Client: Which surface of the target does the binder cover?

Consultant: A patch of loops and strand edges, with exposed prolines flanked by lysines and an arginine, on an AraC-type arabinose-binding/dimerisation domain-containing protein. Every structure and outcome here comes from computer prediction, with no laboratory measurement behind it.

Client: Here is the target sequence: MPRLIASPTVVQAAGNKPKRIEEFVGRVNTQTEGVSVARMKSPPGWIEPGQRPDFEEITVVLQGTVRVHHEAGVLEVPAGQAVITAPGEWVKYETPDGAEYIAICLPAFSPDTVHRDETP

And here is the starting binder, a nanobody: EVQLVESGGGLVQAGGSLRLSCAASGSISSDSIMGWYRQAPGKQRVVVASIYTDGITNYSNSVKGRFTISRDNAKNTVYLQMNSLKPEDTAVYYCWLWDGIGSEYWGQGTQVTVSS

Structure prediction before any mutation:
């Protein structure tokens, strides 16, 4: 039977600037552990600490560009494109000009599994 | 175009309180985030607190429990109630608005000085 998700839960974001994270499916809104699906709206100049998550993440960019730093270089993901990051990869995200994107994590995102770099 | 006007800064002794206000003119989207940043001399401008149109708030660890952000959507005004002020809170405080799309707006800043 189809289930309507009538509204997301807004959750706290990491990074240097506030951004809007709307979790439609995941540990907070639906108590789902196998996957999380969130819509992200990040302002210009947003950047977060690097991370080595235990989860796979798929990012689908709807507007703007997501810049992905990784150990071998930098990947620009513009609107209409997507990126997959594997568990255990070091990545660092930023949105120099702002972006709207969907983030999908398998298993669902958790603060305990994201493993962000320590802030000085 | 949005303009932000801060008020309420000043000089206060440690342990004292101040209330900052920031009024936004113009059209404000329902996706907007308003907040306060501060910049101490020689330091980077950093976020202090933010609030969404639906009233969800976020605080930096250094101010949590001492500062309270609130928002009056009818007046497009954000407030920062600062209690138990410490000398480390001395900074220029900037009102910030992000329209949820691509545009950011900044106030001119208001000085807060906390003397020991």
């Amino acid at each position: 039977m189809p289930r309507l998700i009538a509204s997301p839960t807004v959750v706290q974001a990491a990074g240097n600037k506030p951004k809007r994270i709307e979790e439609f499916v995941g540990r907070v809104n639906t108590q789902t552990e196998g996957v999380s699906v969130a819509r992200m709206k990040s302002p210009p100049g947003w950047i977060e600490p690097g991370q080595r998550p235990d989860f796979e993440e798929i990012t689908v960019v709807l507007q703007g560009t997501v810049r992905v730093h990784h150990e071998a270089g930098v990947l620009e993901v513009p609107a209409g494109q997507a990126v997959i990051t594997a568990p255990g990869e070091w990545v660092k995200y930023e949105t120099p000009d702002g972006a709207e994107y969907i983030a999908i994590c398998l298993p669902a995102f958790s603060p305990d599994t994201v493993h962000r770099d320590e802030t000085p | 175009e949005v303009q932000l006007v801060e008020s309420g800064g000043g000089l206060v002794q440690a342990g004292g309180s101040l209330r900052l206000s920031c009024a936004a003119s113009g059209s404000i989207s329902s996706d907007s985030i308003m907040g306060w940043y501060r910049q101490a001399p020689g330091k980077q401008r950093v976020v202090v607190a933010s609030i969404y149109t639906d009233g969800i708030t976020n605080y930096s660890n250094s101010v949590k429990g001492r500062f309270t952000i609130s928002r009056d959507n009818a007046k497009n005004t954000v407030y920062l109630q600062m209690n138990s002020l410490k000398p480390e809170d001395t900074a220029v405080y900037y009102c910030w608005l992000w329209d949820g799309i691509g545009s950011e707006y900044w106030g001119q800043g208001t000085q807060v000085t906390v003397s020991s």

How do they meet?

Consultant: I number each chain sequentially, without an antibody scheme. The binder's I33, Y37, V47, S50 and W96 surround target P18, while W96 and W98 cover target P43. Salt bridges link binder D31, D54 and E104 to target K41, R20 and K17, respectively. Mutations are always in the binder.

Client: What does W98F do? This CDR3 tryptophan lies against target K41, S42 and P43.

Consultant: It is predicted to improve binding, so F98 is carried forward. The smaller ring keeps those contacts and may fit the site more comfortably. Meanwhile, target R20 trades its salt bridge with binder D54 for one with D31, which also comes near the like-charged target E22.

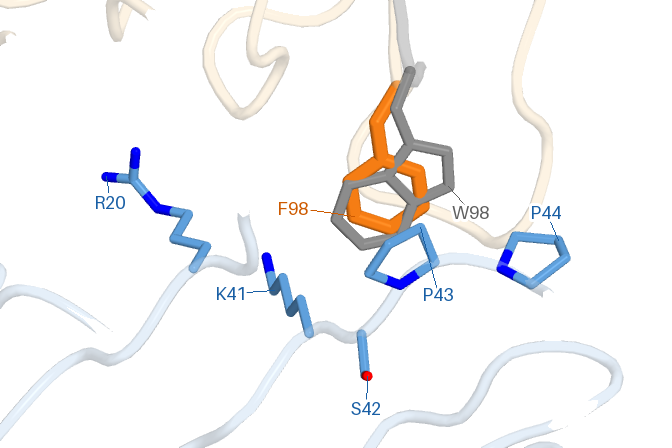
W98F beside target K41, S42 and P43, with the old side chain gray, the new one orange and target residues blue. Here and below, any dashes link polar atoms that lie close in one sampled model; the description keeps to bonds found in a majority of the models.

Client: And F98I, replacing the ring that rests on target K41, S42 and P43?

Consultant: That variant is far inferior by the score, and the model cannot place it reliably. Hydrophobicity alone seems insufficient: branched isoleucine lacks a flat face to lay against proline.

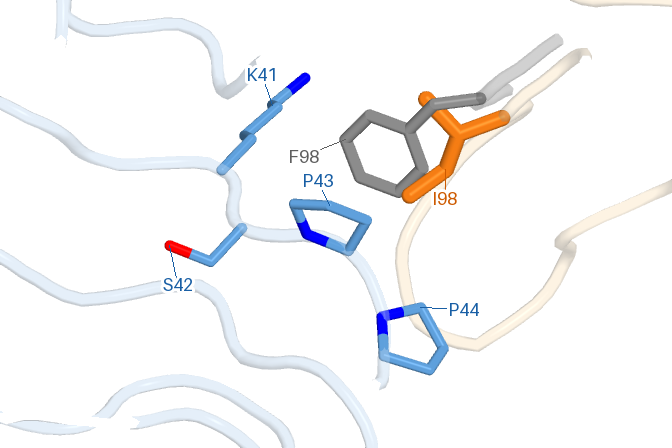
F98I with target K41 through P44.

Client: What about I33P with Y52L? In CDR1, I33 touches target P18, K19 and R20. In CDR2, Y52 contacts target V10 and R20 and hydrogen-bonds to the K19 backbone.

Consultant: Together they are predicted to impair binding severely, leaving no dependable arrangement. Proline may distort the binder's backbone, and leucine removes both a ring and a hydroxyl. Either could be responsible.

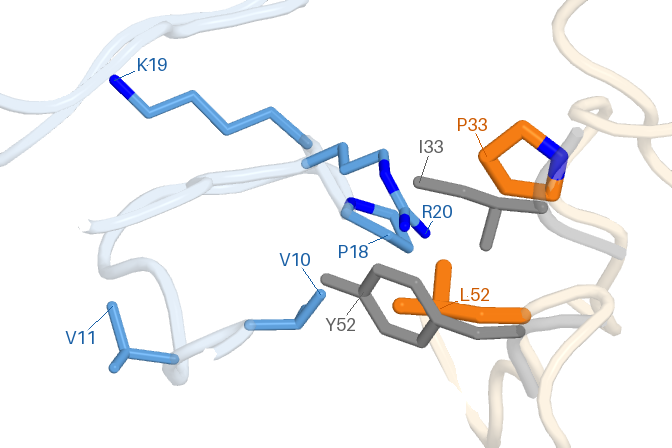
Y52L and I33P near target V10, P18, K19 and R20.

Client: How does I56V fare? That CDR2 isoleucine leans on target V10.

Consultant: Predicted binding is essentially unchanged, and the best design so far keeps I56. Valine loses the V10 contact and only grazes target Q12, suggesting that this edge of the interface contributes little.

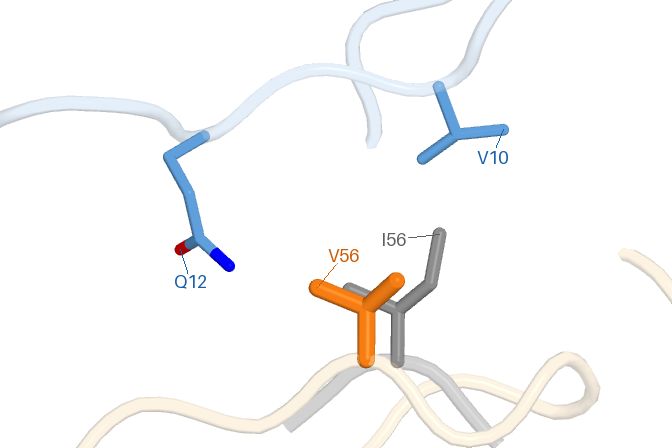
I56V beside target V10 and Q12.

Client: W96 in CDR3 touches both target P18 and P43. What happens with W96Q?

Consultant: By the score it is greatly inferior, with no trustworthy binding mode. Tryptophan's broad ring system can span prolines from separate loops, which a narrow, polar glutamine probably cannot.

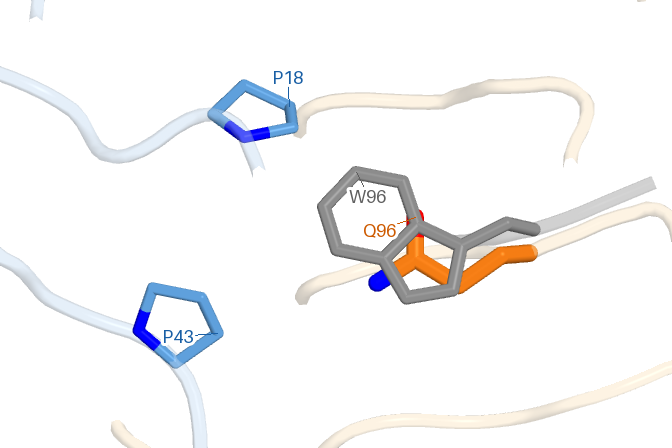
W96Q with target P18 and P43.

Client: And W96G, removing the side chain between those same prolines?

Consultant: This too is predicted to impair binding heavily, and the complex is uncertain. Glycine presumably leaves a hollow where the ring was. Both substitutions point to W96 as an anchor.

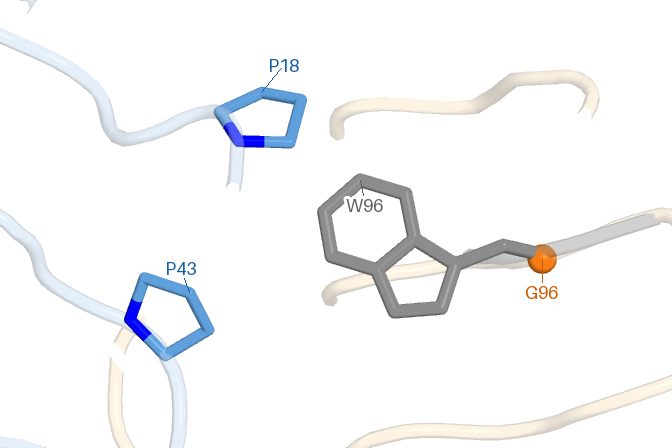
W96G near target P18 and P43, with the variant laid onto the earlier design's pose.

Client: Suppose we combine D31Y and F98W. D31, in CDR1, pairs with target R20 and K41 near E22, and F98 meets target K41, S42 and P43.

Consultant: The pair is far inferior by the score and has no settled position. Since the starting design accommodates W98, suspicion falls on D31Y. Tyrosine likely hurts by removing a negative charge and adding bulk beside basic target residues.

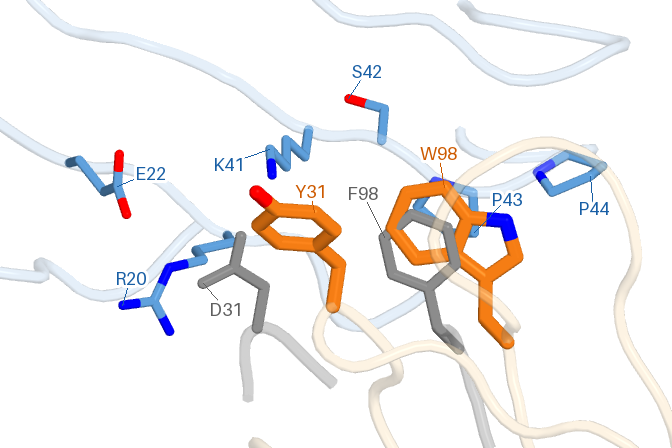
F98W and D31Y among target R20, E22, K41 and P43.

Client: What of I33V with Y52F? I33 contacts target P18, K19 and R20; Y52 contacts target V10, R20 and the K19 backbone.

Consultant: This variant is superior by the score and becomes the best design so far. V33 only brushes target P18, and F52 keeps R20 without the backbone hydrogen bond. Target R20 switches from binder D31 back to D54, moving D31 clear of target E22, and F98 reaches target P44. That resettling may explain the gain, but I can't credit either mutation alone.

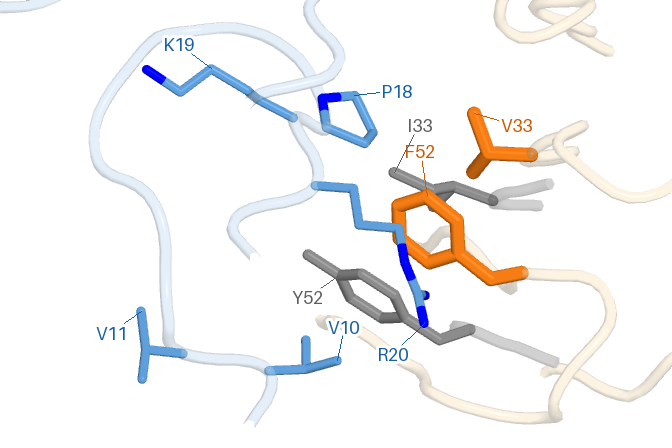
Y52F and I33V near target V10, P18, K19 and R20.

Client: Consider D54S with E104D. D54, in CDR2, forms a salt bridge with target R20. E104, in CDR3, forms one with target K17 and touches P44.

Consultant: A large impairment of binding is predicted, with no reliable docking. Serine gives up the charge, while aspartate keeps it on a shorter arm. Both bridges could suffer, though their separate costs are unknown.

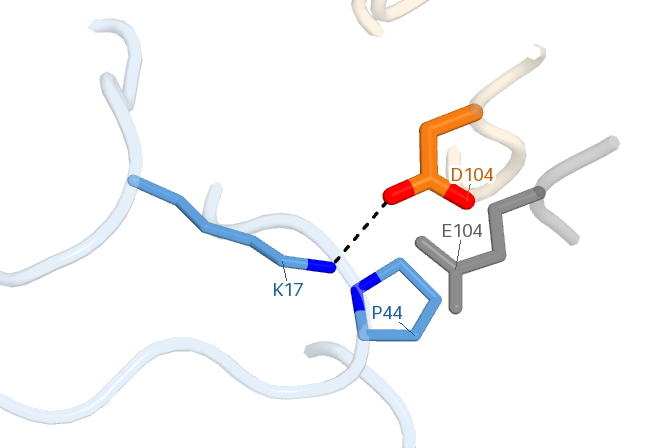
E104D beside target K17 and P44.

Client: How about F98Q and I101S in CDR3? F98 now covers target S42, P43 and P44, and I101 just skims target Q63.

Consultant: They are much inferior by the score, and the binder's placement is unresolved. Losing the ring over the prolines is a plausible cause, given F98I, but I101S may contribute.

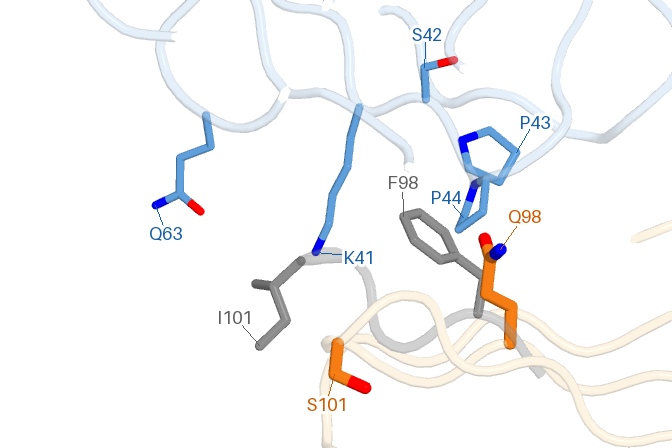
F98Q and I101S near target S42, P43, P44 and Q63.

Client: And D54K with F98L? D54 pairs with target R20, while F98 sits on target S42 through P44.

Consultant: The combination is predicted to impair binding sharply, and no convincing complex emerges. Lysine would put positive charge near the arginine, and leucine lacks a flat ring. Either change might suffice.

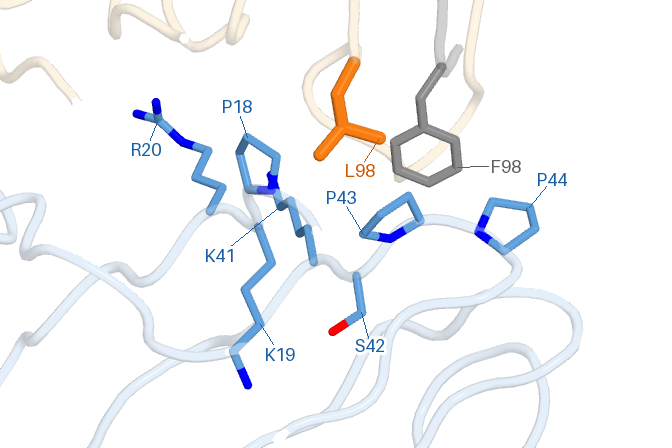
F98L with target P18 through R20 and K41 through P44.

Client: What does G100N do? This CDR3 glycine makes only slight contact with target K41.

Consultant: It is inferior by the score. Asparagine stays at the fringe of target K41, while binder F98 gains contact with that lysine and the backbone of binder D99 hydrogen-bonds to it. Binder D31 also gains a salt bridge to target R39. These added contacts don't explain the decline; perhaps the loop needs glycine's flexibility.

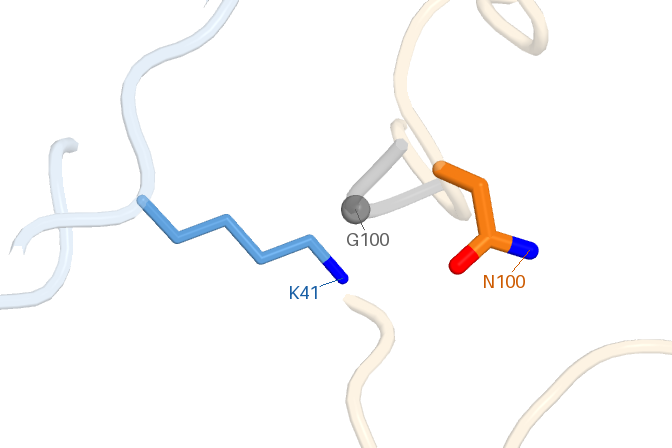
G100N beside target K41.

Client: Take D54I with N58R, both in CDR2. D54 bridges to target R20, and N58 lightly touches target Q12.

Consultant: Predicted binding is badly impaired, and the binder's orientation is doubtful. The pair removes an acid and adds a base against an already positive patch, which is probably unfavorable. Every D54 substitution has come with another mutation, however, so its own role remains an inference.

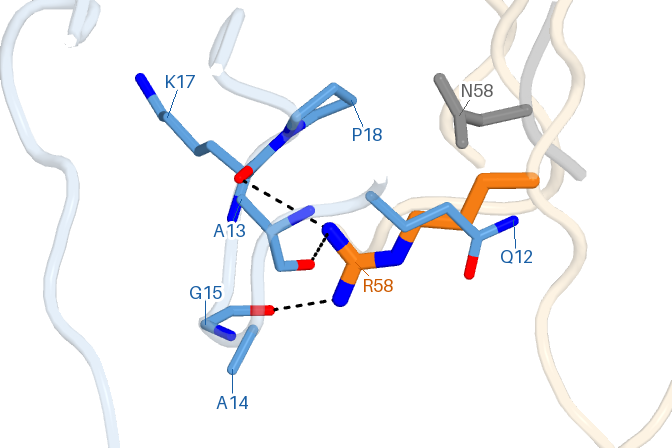
N58R near target Q12, K17 and P18.

Client: What if F98G removes the ring from target S42, P43 and P44?

Consultant: The score marks it far inferior. G98 holds no consistent contact, and binder E104 slips off target P44. Binder I101 picks up target A99, apparently too little to make up for the uncovered prolines.

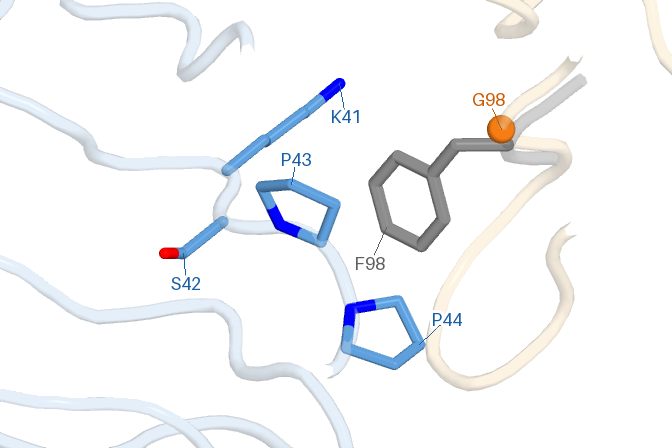
F98G with target K41 through P44.

Client: And F98N, at that same site over target S42 through P44?

Consultant: It is predicted to impair binding, though less than glycine does. N98 retains only target P43, while binder I101 settles against target Q63, A99 and E100. The small, planar amide may partly stand in for a ring, but the contacts don't establish why it fares better than isoleucine.

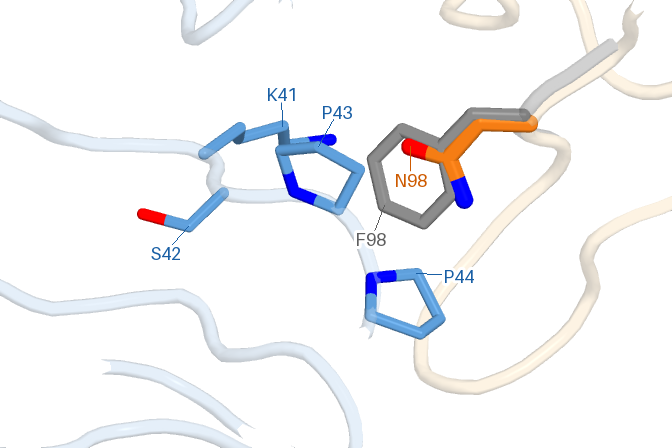
F98N with target K41 through P44.

Client: What about F52Q with I56V? F52 lies along target R20, and I56 against target V10.

Consultant: By the score, the variant is inferior. Q52 still touches target R20 and adds a hydrogen bond to it, and V56 keeps V10. Binder D31 swings back toward target R20 and E22, and F98 loses target P44. As I56V was neutral in an earlier background, losing the ring is the likelier cause.

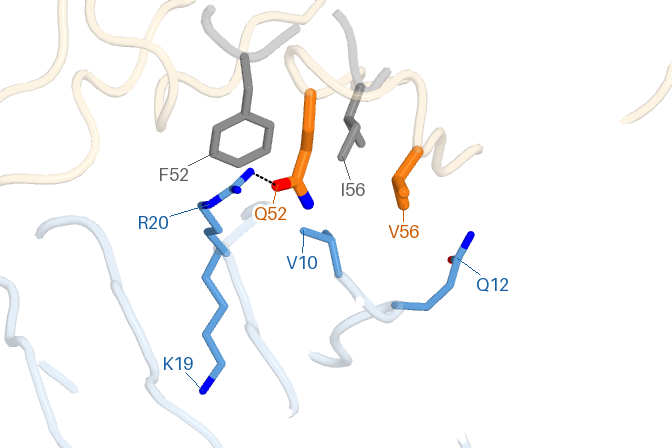
F52Q and I56V near target V10, Q12, K19 and R20.

Client: How does V33F with G102N fare? V33 grazes target P18, and G102, in CDR3, grazes target P44 and D97.

Consultant: They are predicted to improve binding greatly, and both join the best design so far. F33 reaches target P18, K19, R20 and K41, whereas N102 keeps the same faint contacts as glycine. The ring plausibly fills space between the proline and the long basic side chains, although no variant separates it from an effect of N102 on the loop.

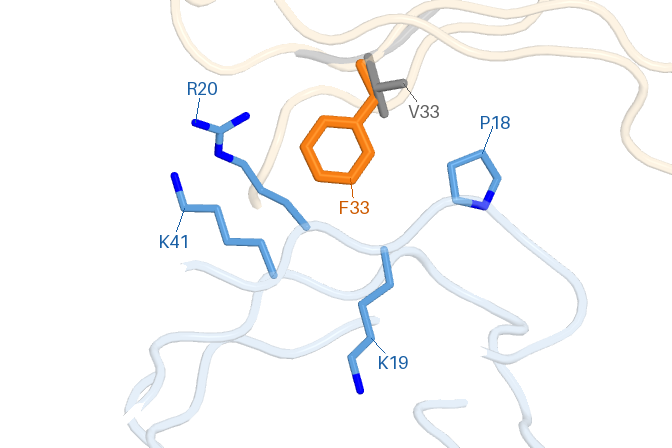
V33F among target P18, K19, R20 and K41.

Client: And F52L, replacing the ring alongside target R20?

Consultant: That mutation is far inferior by the score. Leucine still touches R20, but binder F33 loses target K41. An aromatic face may suit arginine's flat, charged end better and help position F33. This could also account for some of the loss with I33P and Y52L.

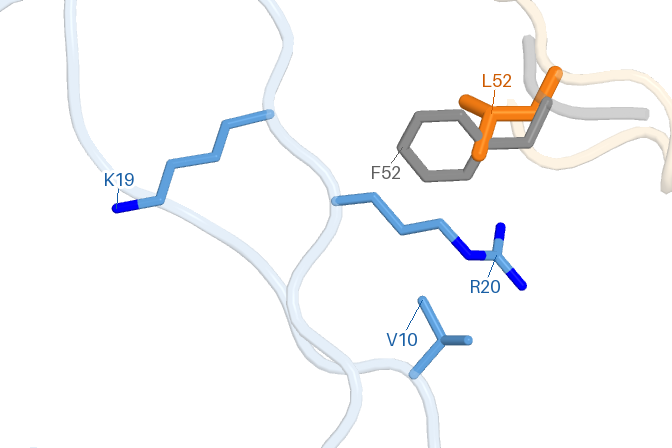
F52L near target V10, K19 and R20.

Client: Which design is best overall?

Consultant: The one carrying I33F, Y52F, W98F and G102N relative to the start. It is far superior by the score, and its interface is predicted with confidence.

Its sequence is: EVQLVESGGGLVQAGGSLRLSCAASGSISSDSFMGWYRQAPGKQRVVVASIFTDGITNYSNSVKGRFTISRDNAKNTVYLQMNSLKPEDTAVYYCWLFDGINSEYWGQGTQVTVSS

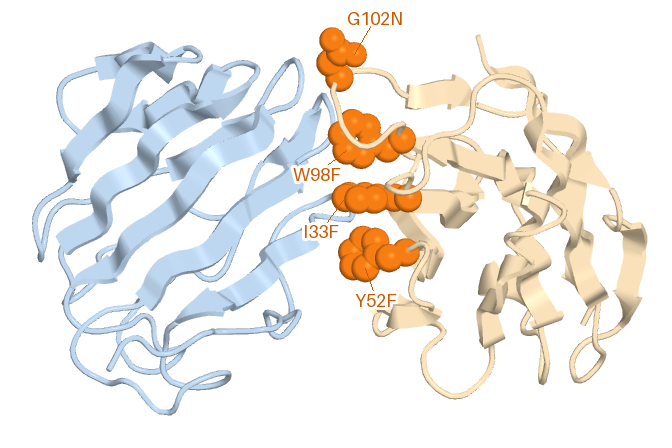
The final complex, with the target pale blue, the binder pale orange and side chains that differ from the start as orange spheres.

Client: So what does this target want from a binder?

Consultant: The predictions favor an aromatic core over its prolines and basic side chains. Binder W96 spans target P18 and P43, F98 covers target S42 through P44, F33 joins target P18 through R20 with K41, and F52 lies along target R20. Binder V47 and S50 complete the surround of target P18.

Around that core they favor acids: binder D31 for target K41, D54 for target R20 and E104 for target K17, though the evidence for the latter two comes from paired mutations. Binder position 56 tolerates isoleucine or valine, and position 100 does better as glycine than asparagine.

They disfavor replacing the rings at 52, 96 and 98 with aliphatic or polar side chains, or stripping them away, and probably disfavor adding positive charge to CDR2. Extra hydrogen bonds alone are a poor guide, since variants that gain them can still lose predicted binding.